The target was a type II toxin-antitoxin system HigB family toxin from Cyanophyceae.

Target sequence: MELRRKAQLRKDAGKHGDTKKVIESWIEVIDNSDWNDITKVRETYPSADYVNGKTVFNIKGNSYRLITIIDYSLKLVVYVTFLTHADYDKYQF

Starting nanobody, numbered sequentially along the chain: DVQLQESGGGLVQAGGSLRLSCAASGSVSSFLIMGWWRQAPGKEREFVARINRKGKIYLADSVKGRFTISIDSAENTLALQMNRLKPEDTAVYYCFALDDDEYWGQGTQVTVSS

Computed backbone of the complex, before any changes:
Amino acid sequence: MELRRKAQLRKDAGKHGDTKKVIESWIEVIDNSDWNDITKVRETYPSADYVNGKTVFNIKGNSYRLITIIDYSLKLVVYVTFLTHADYDKYQF
Amino acid sequence: DVQLQESGGGLVQAGGSLRLSCAASGSVSSFLIMGWWRQAPGKEREFVARINRKGKIYLADSVKGRFTISIDSAENTLALQMNRLKPEDTAVYYCFALDDDEYWGQGTQVTVSS
Repeated sequence: MELRRKAQLRKDAGKHGDTKKVIESWIEVIDNSDWNDITKVRETYPSADYVNGKTVFNIKGNSYRLITIIDYSLKLVVYVTFLTHADYDKYQF
Repeated sequence: DVQLQESGGGLVQAGGSLRLSCAASGSVSSFLIMGWWRQAPGKEREFVARINRKGKIYLADSVKGRFTISIDSAENTLALQMNRLKPEDTAVYYCFALDDDEYWGQGTQVTVSS
């Protein structure tokens, strides 16, 4: 998959002192992935969910949500926003 | 610097049709994805439809079979054809475009009377 907006992801997640390692690992997985659908995504990230046109990843268990748009025909993952659990409860898709 | 402007909203009776258009200040072919979201009063913003640069279409289940999304390269517009409209389709409809950044229009009101 091609991951877009990596610099913005690193900036947003970097506001939290405990995310650097897990976010770099997530970026590496996306860069080396070739997913055809959400079922394939869930083989690596079982808690990944398709909500209101976007794909949501759990980061550090339930501590954070990483919001993306995934287009499988373009092999494209676009980073949208990085949220705490509390912010996700208020997030408008 | 991309600007999106929706048009075609209005009042329509249930069972009727409307066609929304979204004009872009840049070429519509430059975006990876374009689409529509909507927001009803007191509700969360809801995905409606998107189309990618290869012409692949994704629709929300609530509008499948009733709504059609297309790009008109000659007019440089994104369109949403809305058929068999229901009162629950009443919302502000927002045009969306994506390249490296997200761009949103100001919205156009669609009101479906029973």

All structures and binding effects described here came from calculation rather than experiment.

## Candidate 1: D100Y

The replacement D100Y, in the binder's CDR3, made predicted binding much weaker. D100 had formed a salt bridge with target R4 and a backbone hydrogen bond with target R5. With tyrosine, the complex could not be modelled reliably. Either the lost negative charge or the bulky ring could have been responsible.

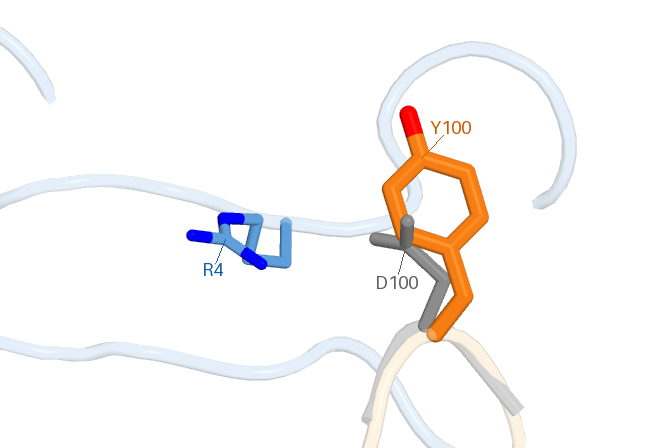
D100Y is shown near target R4, with the old side chain in gray, the new one in orange and target residues in blue. Only one of the repeated predictions is pictured each time, with dashes for its possible hydrogen bonds; a bond that most other predictions lack is treated as absent in the text.

## Candidate 2: E102G

E102G, also in CDR3, was strongly disfavored by the calculation. The glutamate had only grazed target K54, I69 and V80, yet the glycine variant had no dependable binding arrangement. Such faint contacts did not explain so large an effect, although glycine may have loosened the loop.

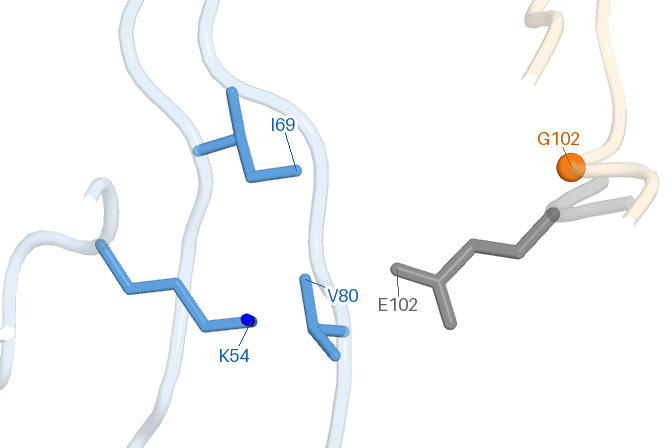
E102G is shown with target K54, I69 and V80.

## Candidate 3: R50V

Predicted binding was far weaker with R50V in CDR2. The binder's arginine had donated a hydrogen bond to the backbone of target I70 and paired with the charge of target D71. A short, nonpolar valine could do neither, which probably explained why this candidate found no convincing placement.

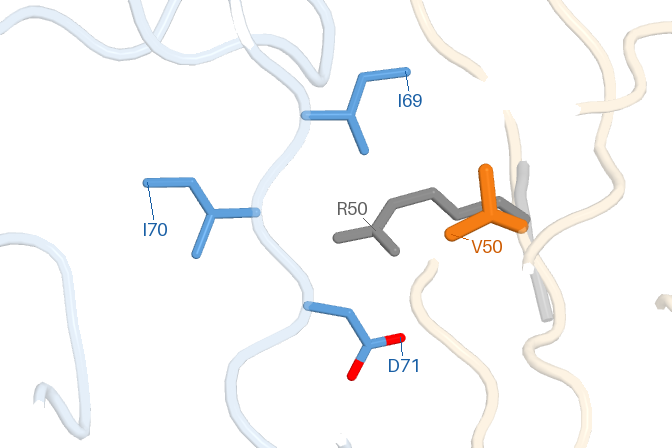
R50V is shown with target I69, I70 and D71.

## Candidate 4: D100S

The calculation strongly disfavored D100S in CDR3, and the position of the binder became uncertain. Serine is small and polar but cannot form a salt bridge with target R4. Since it fared as poorly as tyrosine, the missing charge was a likelier explanation than excess bulk.

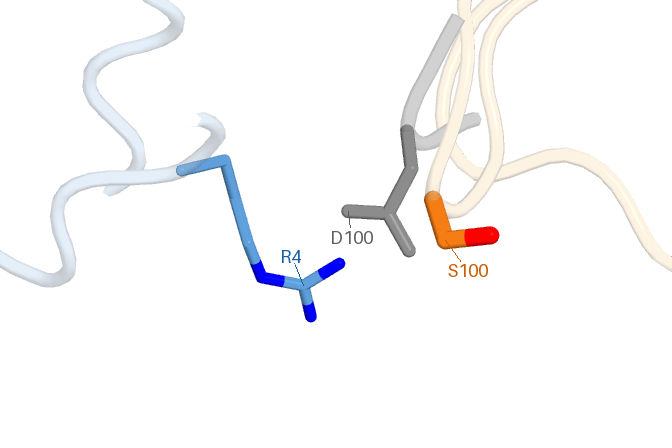
D100S is shown beside target R4.

## Candidate 5: E102S

E102S gave much weaker predicted binding. No trustworthy complex emerged once the CDR3 glutamate, with its marginal contacts to target K54, I69 and V80, was gone. Serine is less flexible than glycine, so loop mobility alone seemed an insufficient explanation. The glutamate's charge or length may have mattered more than its contacts suggested.

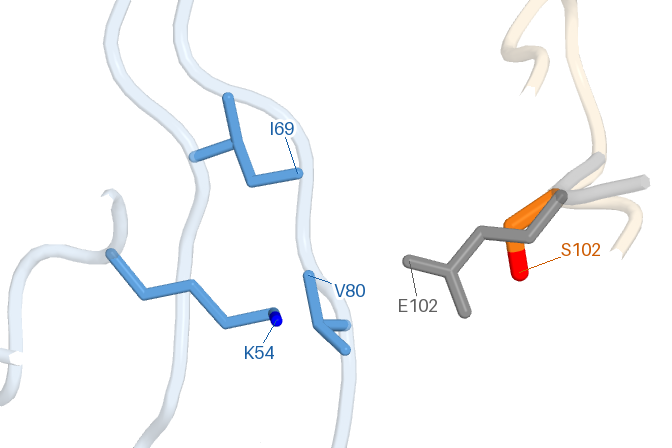
E102S is shown with target K54, I69 and V80.

## Candidate 6: F96L

With F96L in CDR3, predicted binding was essentially unchanged. The phenylalanine had rested against target I69, which the smaller leucine scarcely reached. However, binder L98 now lay against I69, and a hydrogen bond to target N52 from binder W37 replaced one from the backbone of binder F47. These adjustments may have offset the loss of the ring.

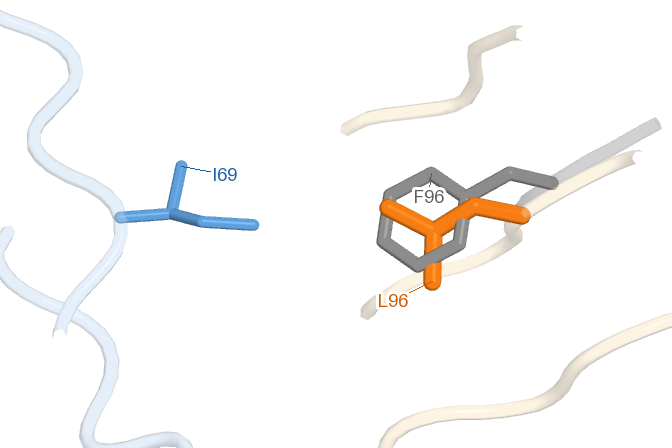
F96L is shown beside target I69.

## Candidate 7: K54R

The calculation was indifferent to K54R in the binder's CDR2. Arginine, like lysine, hydrogen-bonded to the backbone of target S73 and leaned against target L74. Exchanging one long, positive side chain for another preserved both interactions, and the starting design remained the reference.

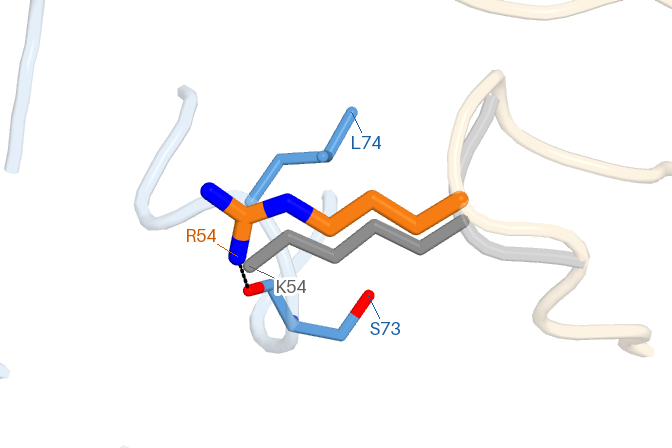
Binder K54R is shown with target S73 and L74.

## Candidate 8: L98K

L98K, in CDR3, sharply weakened predicted binding. Leucine had made a nonpolar contact with V78 on a target strand, whereas the lysine variant could not be placed with any certainty. Bringing a charge onto this hydrophobic surface probably cost hydration without supplying a compensating partner.

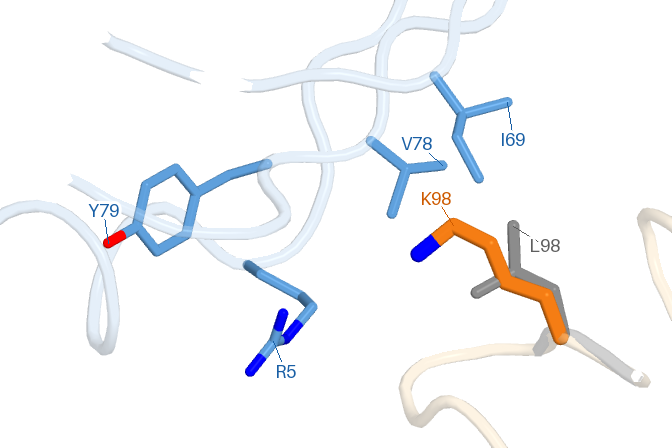
L98K is shown with target R5, I69, V78 and Y79, with the variant superimposed on the earlier design's pose.

## Candidate 9: L32Y

Predicted binding was stronger with L32Y in CDR1. Leucine had contacted only target L76, but tyrosine spread across target R4, L76 and V78 and also hydrogen-bonded to R4. The broader ring appeared to cover this patch more fully.

Elsewhere, binder E102 gained a salt bridge with target K54, and binder L98 reached target I69. Binder W37 also took over from F47 in hydrogen bonding to target N52. This candidate became the reference.

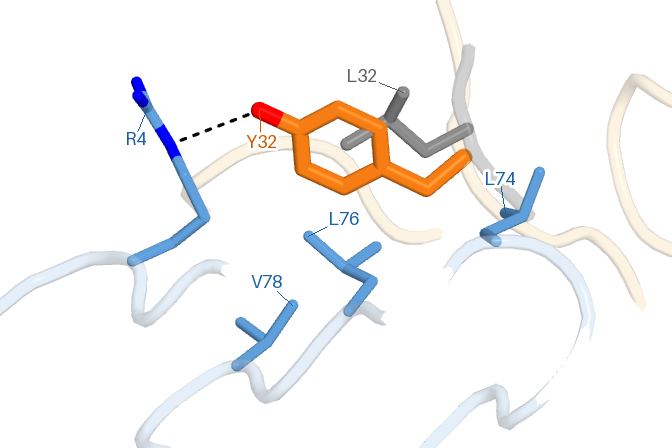
L32Y is shown with target R4, L74, L76 and V78.

## Candidate 10: F96Y

F96Y in CDR3 was favored by the calculation and was carried forward alongside L32Y. Both rings sat against target I69, and the added hydroxyl showed no hydrogen bond to the target. New contacts appeared instead between binder I33 and target I69, and between binder R45 and target Q92. The benefit may therefore have come from a small shift in how the binder was seated.

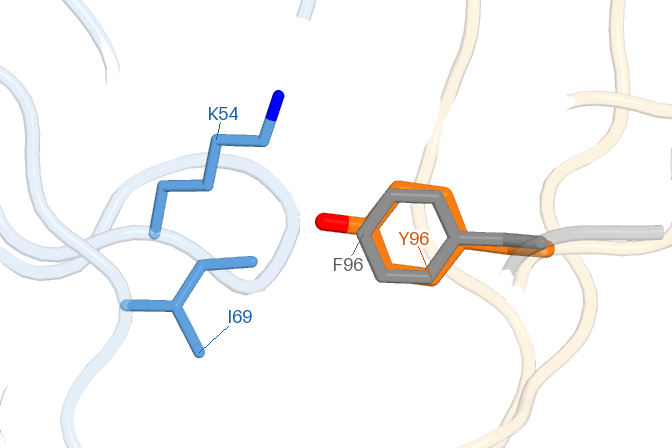
F96Y is shown with target K54 and I69.

## Candidate 11: D101Y

D101Y left predicted binding about level with the reference and was not retained. At this CDR3 position, aspartate and tyrosine alike merely brushed target R5. Binder K54 gained a hydrogen bond to the backbone of target S73, while binder I33 lost contact with target I69. Unlike its neighbor D100, this aspartate seemed to contribute little.

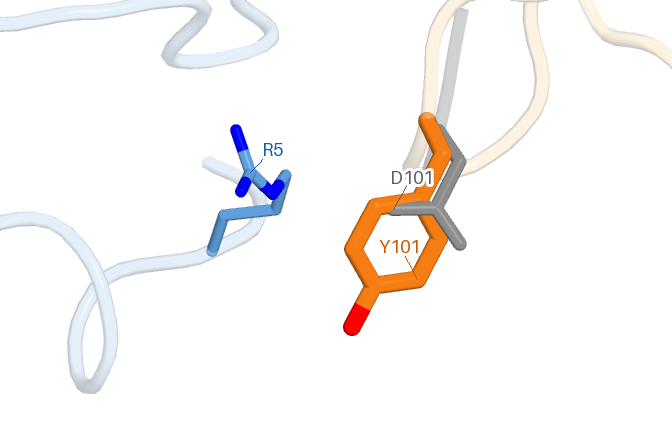
D101Y is shown beside target R5.

## Candidate 12: D100A

Predicted binding became far weaker with D100A. In the reference, this CDR3 aspartate paired with target R4 and met target R5 through both a backbone hydrogen bond and close packing. Alanine yielded no reliable complex. Aromatic, polar and small nonpolar replacements had now all been disfavored, pointing to the carboxylate as the important feature.

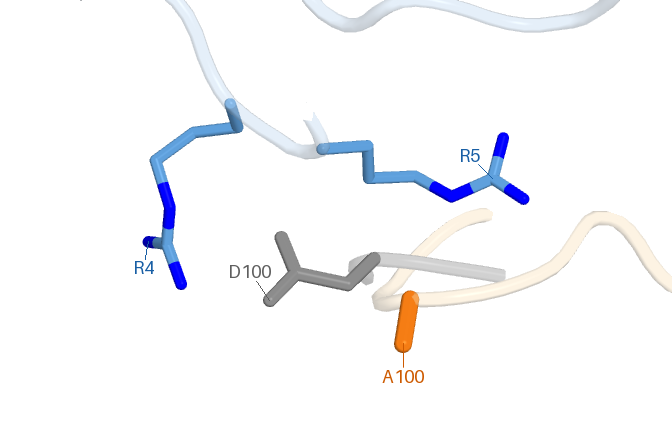
D100A is shown with target R4 and R5.

## Candidate 13: Y32F

The CDR1 replacement Y32F made no appreciable difference to predicted binding. Phenylalanine gave up the hydrogen bond to target R4 but still covered target R4, L76 and V78, while binder I33 lost its contact with target I69. This comparison suggested that the earlier gain from L32Y came mainly from the ring rather than the hydroxyl. The reference kept tyrosine.

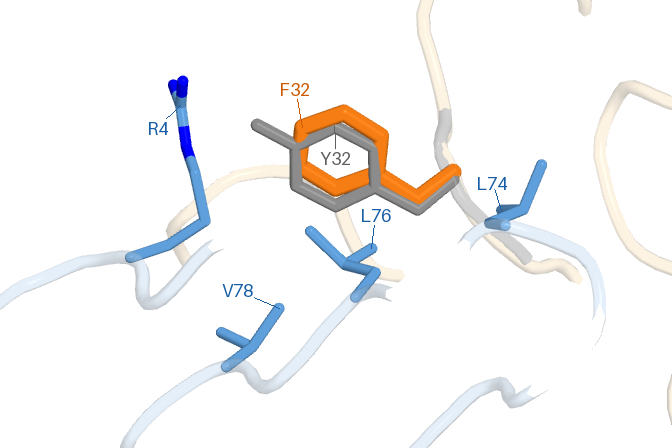
Y32F is shown with target R4, L74, L76 and V78.

## Candidate 14: Y58E

The calculation favored Y58E in CDR2, which joined L32Y and F96Y in the reference. The binder's tyrosine had by then only skimmed target D71, Y72 and S73. Glutamate engaged a different residue, target Y50, lying against it and forming a hydrogen bond. A carboxylate is a good acceptor for a tyrosine hydroxyl, so the gain plausibly reflected trading a loose contact for a specific one. Binder D100 also drew close against target R4, although binder I33 no longer met target I69.

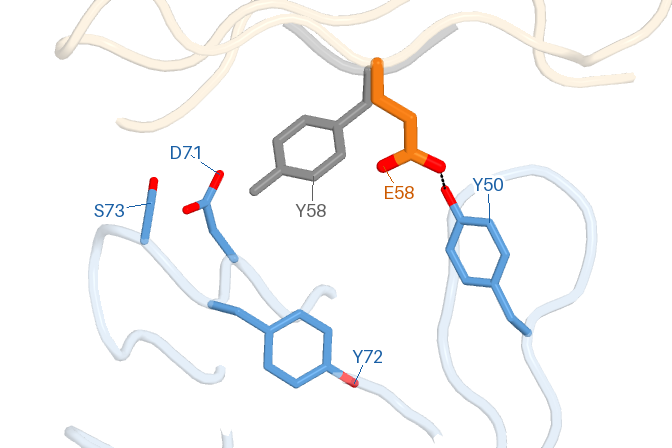
Y58E is shown with target Y50, D71, Y72 and S73.

## Candidate 15: D101N

Predicted binding stayed about the same with D101N, and the reference stood. The CDR3 aspartate's faint contact with target R5 gave way to no persistent contact at all. Binder E58 also lost its packing against target Y50. As with tyrosine, removing the charge at position 101 appeared to cost little.

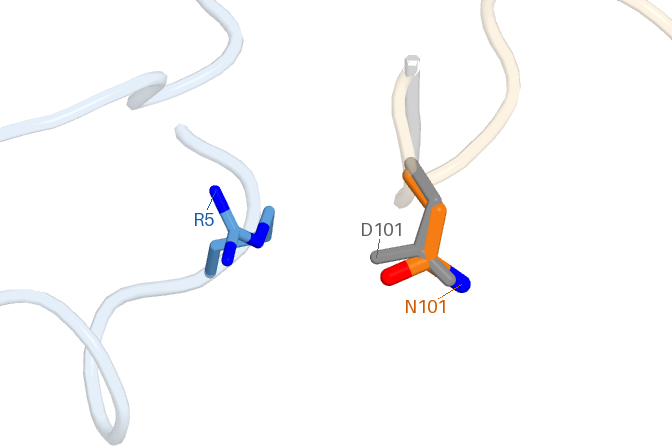
D101N is shown beside target R5.

## Candidate 16: N52T

N52T in the binder's CDR2 was heavily disfavored by the calculation. The asparagine had hydrogen-bonded to target D71 and S73 while fitting against D71 and L74. With threonine, no credible arrangement was found. Its shorter, branched side chain probably could not reproduce the reach and bonding geometry of the amide.

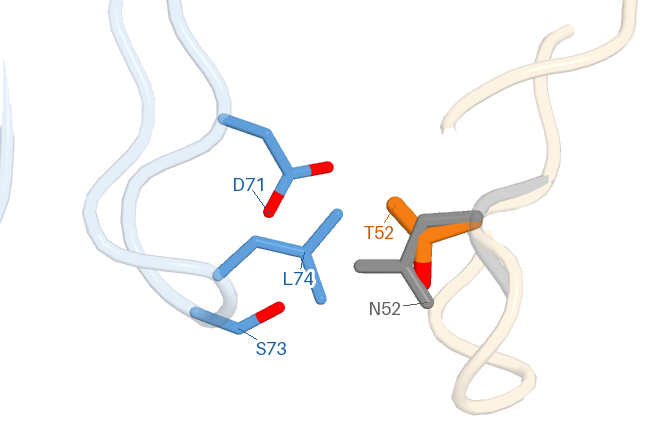
Binder N52T is shown with target D71, S73 and L74, with the variant superimposed on the earlier design's pose.

## Candidate 17: K54L

K54L in the binder's CDR2 left predicted binding much as it was and was not adopted. Leucine contacted target L74 just as lysine had, though binder E58 lost its packing against target Y50. Together with K54R, this suggested that the position supplied mainly a hydrocarbon surface and did not need a positive charge.

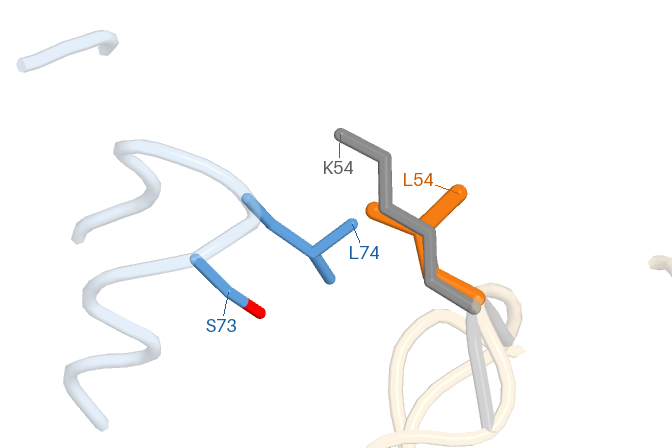
Binder K54L is shown with target S73 and L74.

## Candidate 18: E102G

E102G, now made in the current reference, gave much weaker predicted binding. Here the CDR3 glutamate formed a salt bridge with target K54 and lay against target V80, whereas glycine held no lasting contact. The hydrogen bond from binder R45 to the backbone of target F93 also disappeared, as did the packing of binder E58 against target Y50. The lost charge pairing offered a plausible explanation, consistent with both earlier replacements at this position.

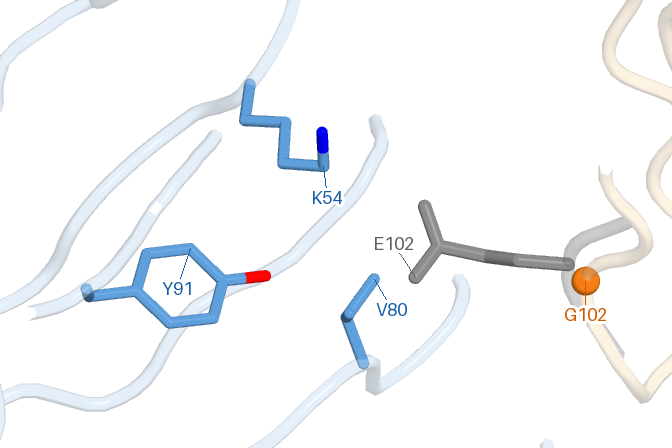
E102G is shown with target K54, V80 and Y91.

## The resulting design

The best design carried L32Y/Y58E/F96Y. Its predicted binding was much stronger than that of the starting nanobody, and its interface was modelled with confidence.

Final sequence: DVQLQESGGGLVQAGGSLRLSCAASGSVSSFYIMGWWRQAPGKEREFVARINRKGKIELADSVKGRFTISIDSAENTLALQMNRLKPEDTAVYYCYALDDDEYWGQGTQVTVSS

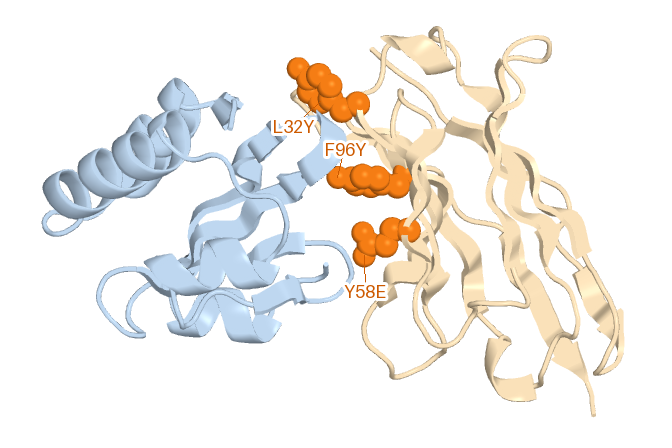
The whole final complex is shown with the target in pale blue, the binder in pale orange and the side chains that differ from the start as orange spheres.

## What the predictions favored

The predictions favored acidic side chains at binder positions 100 and 102, facing target R4 and K54, and a glutamate at 58 to engage target Y50. In CDR2, they favored keeping R50, which hydrogen-bonded to the backbone of target G53 and I70 in the final model, and N52, which bonded to target D71 and S73.

The target's hydrophobic strand surface was best served by an aromatic ring at binder position 32, over L76 and V78, and by leucine at 98, against I69 and V78. Tyrosine was preferred at 96, although the contacts did not clearly show why. Binder framework residues W37, Q39, R45, F47 and W104 together met target N52, G53, Q92 and F93, but were never varied.

Binder positions 54 and 101 tolerated the replacements tried. The calculations argued against removing the charge at 100 or 102, shortening the polar side chains at 50 or 52, and placing lysine on the nonpolar patch at 98.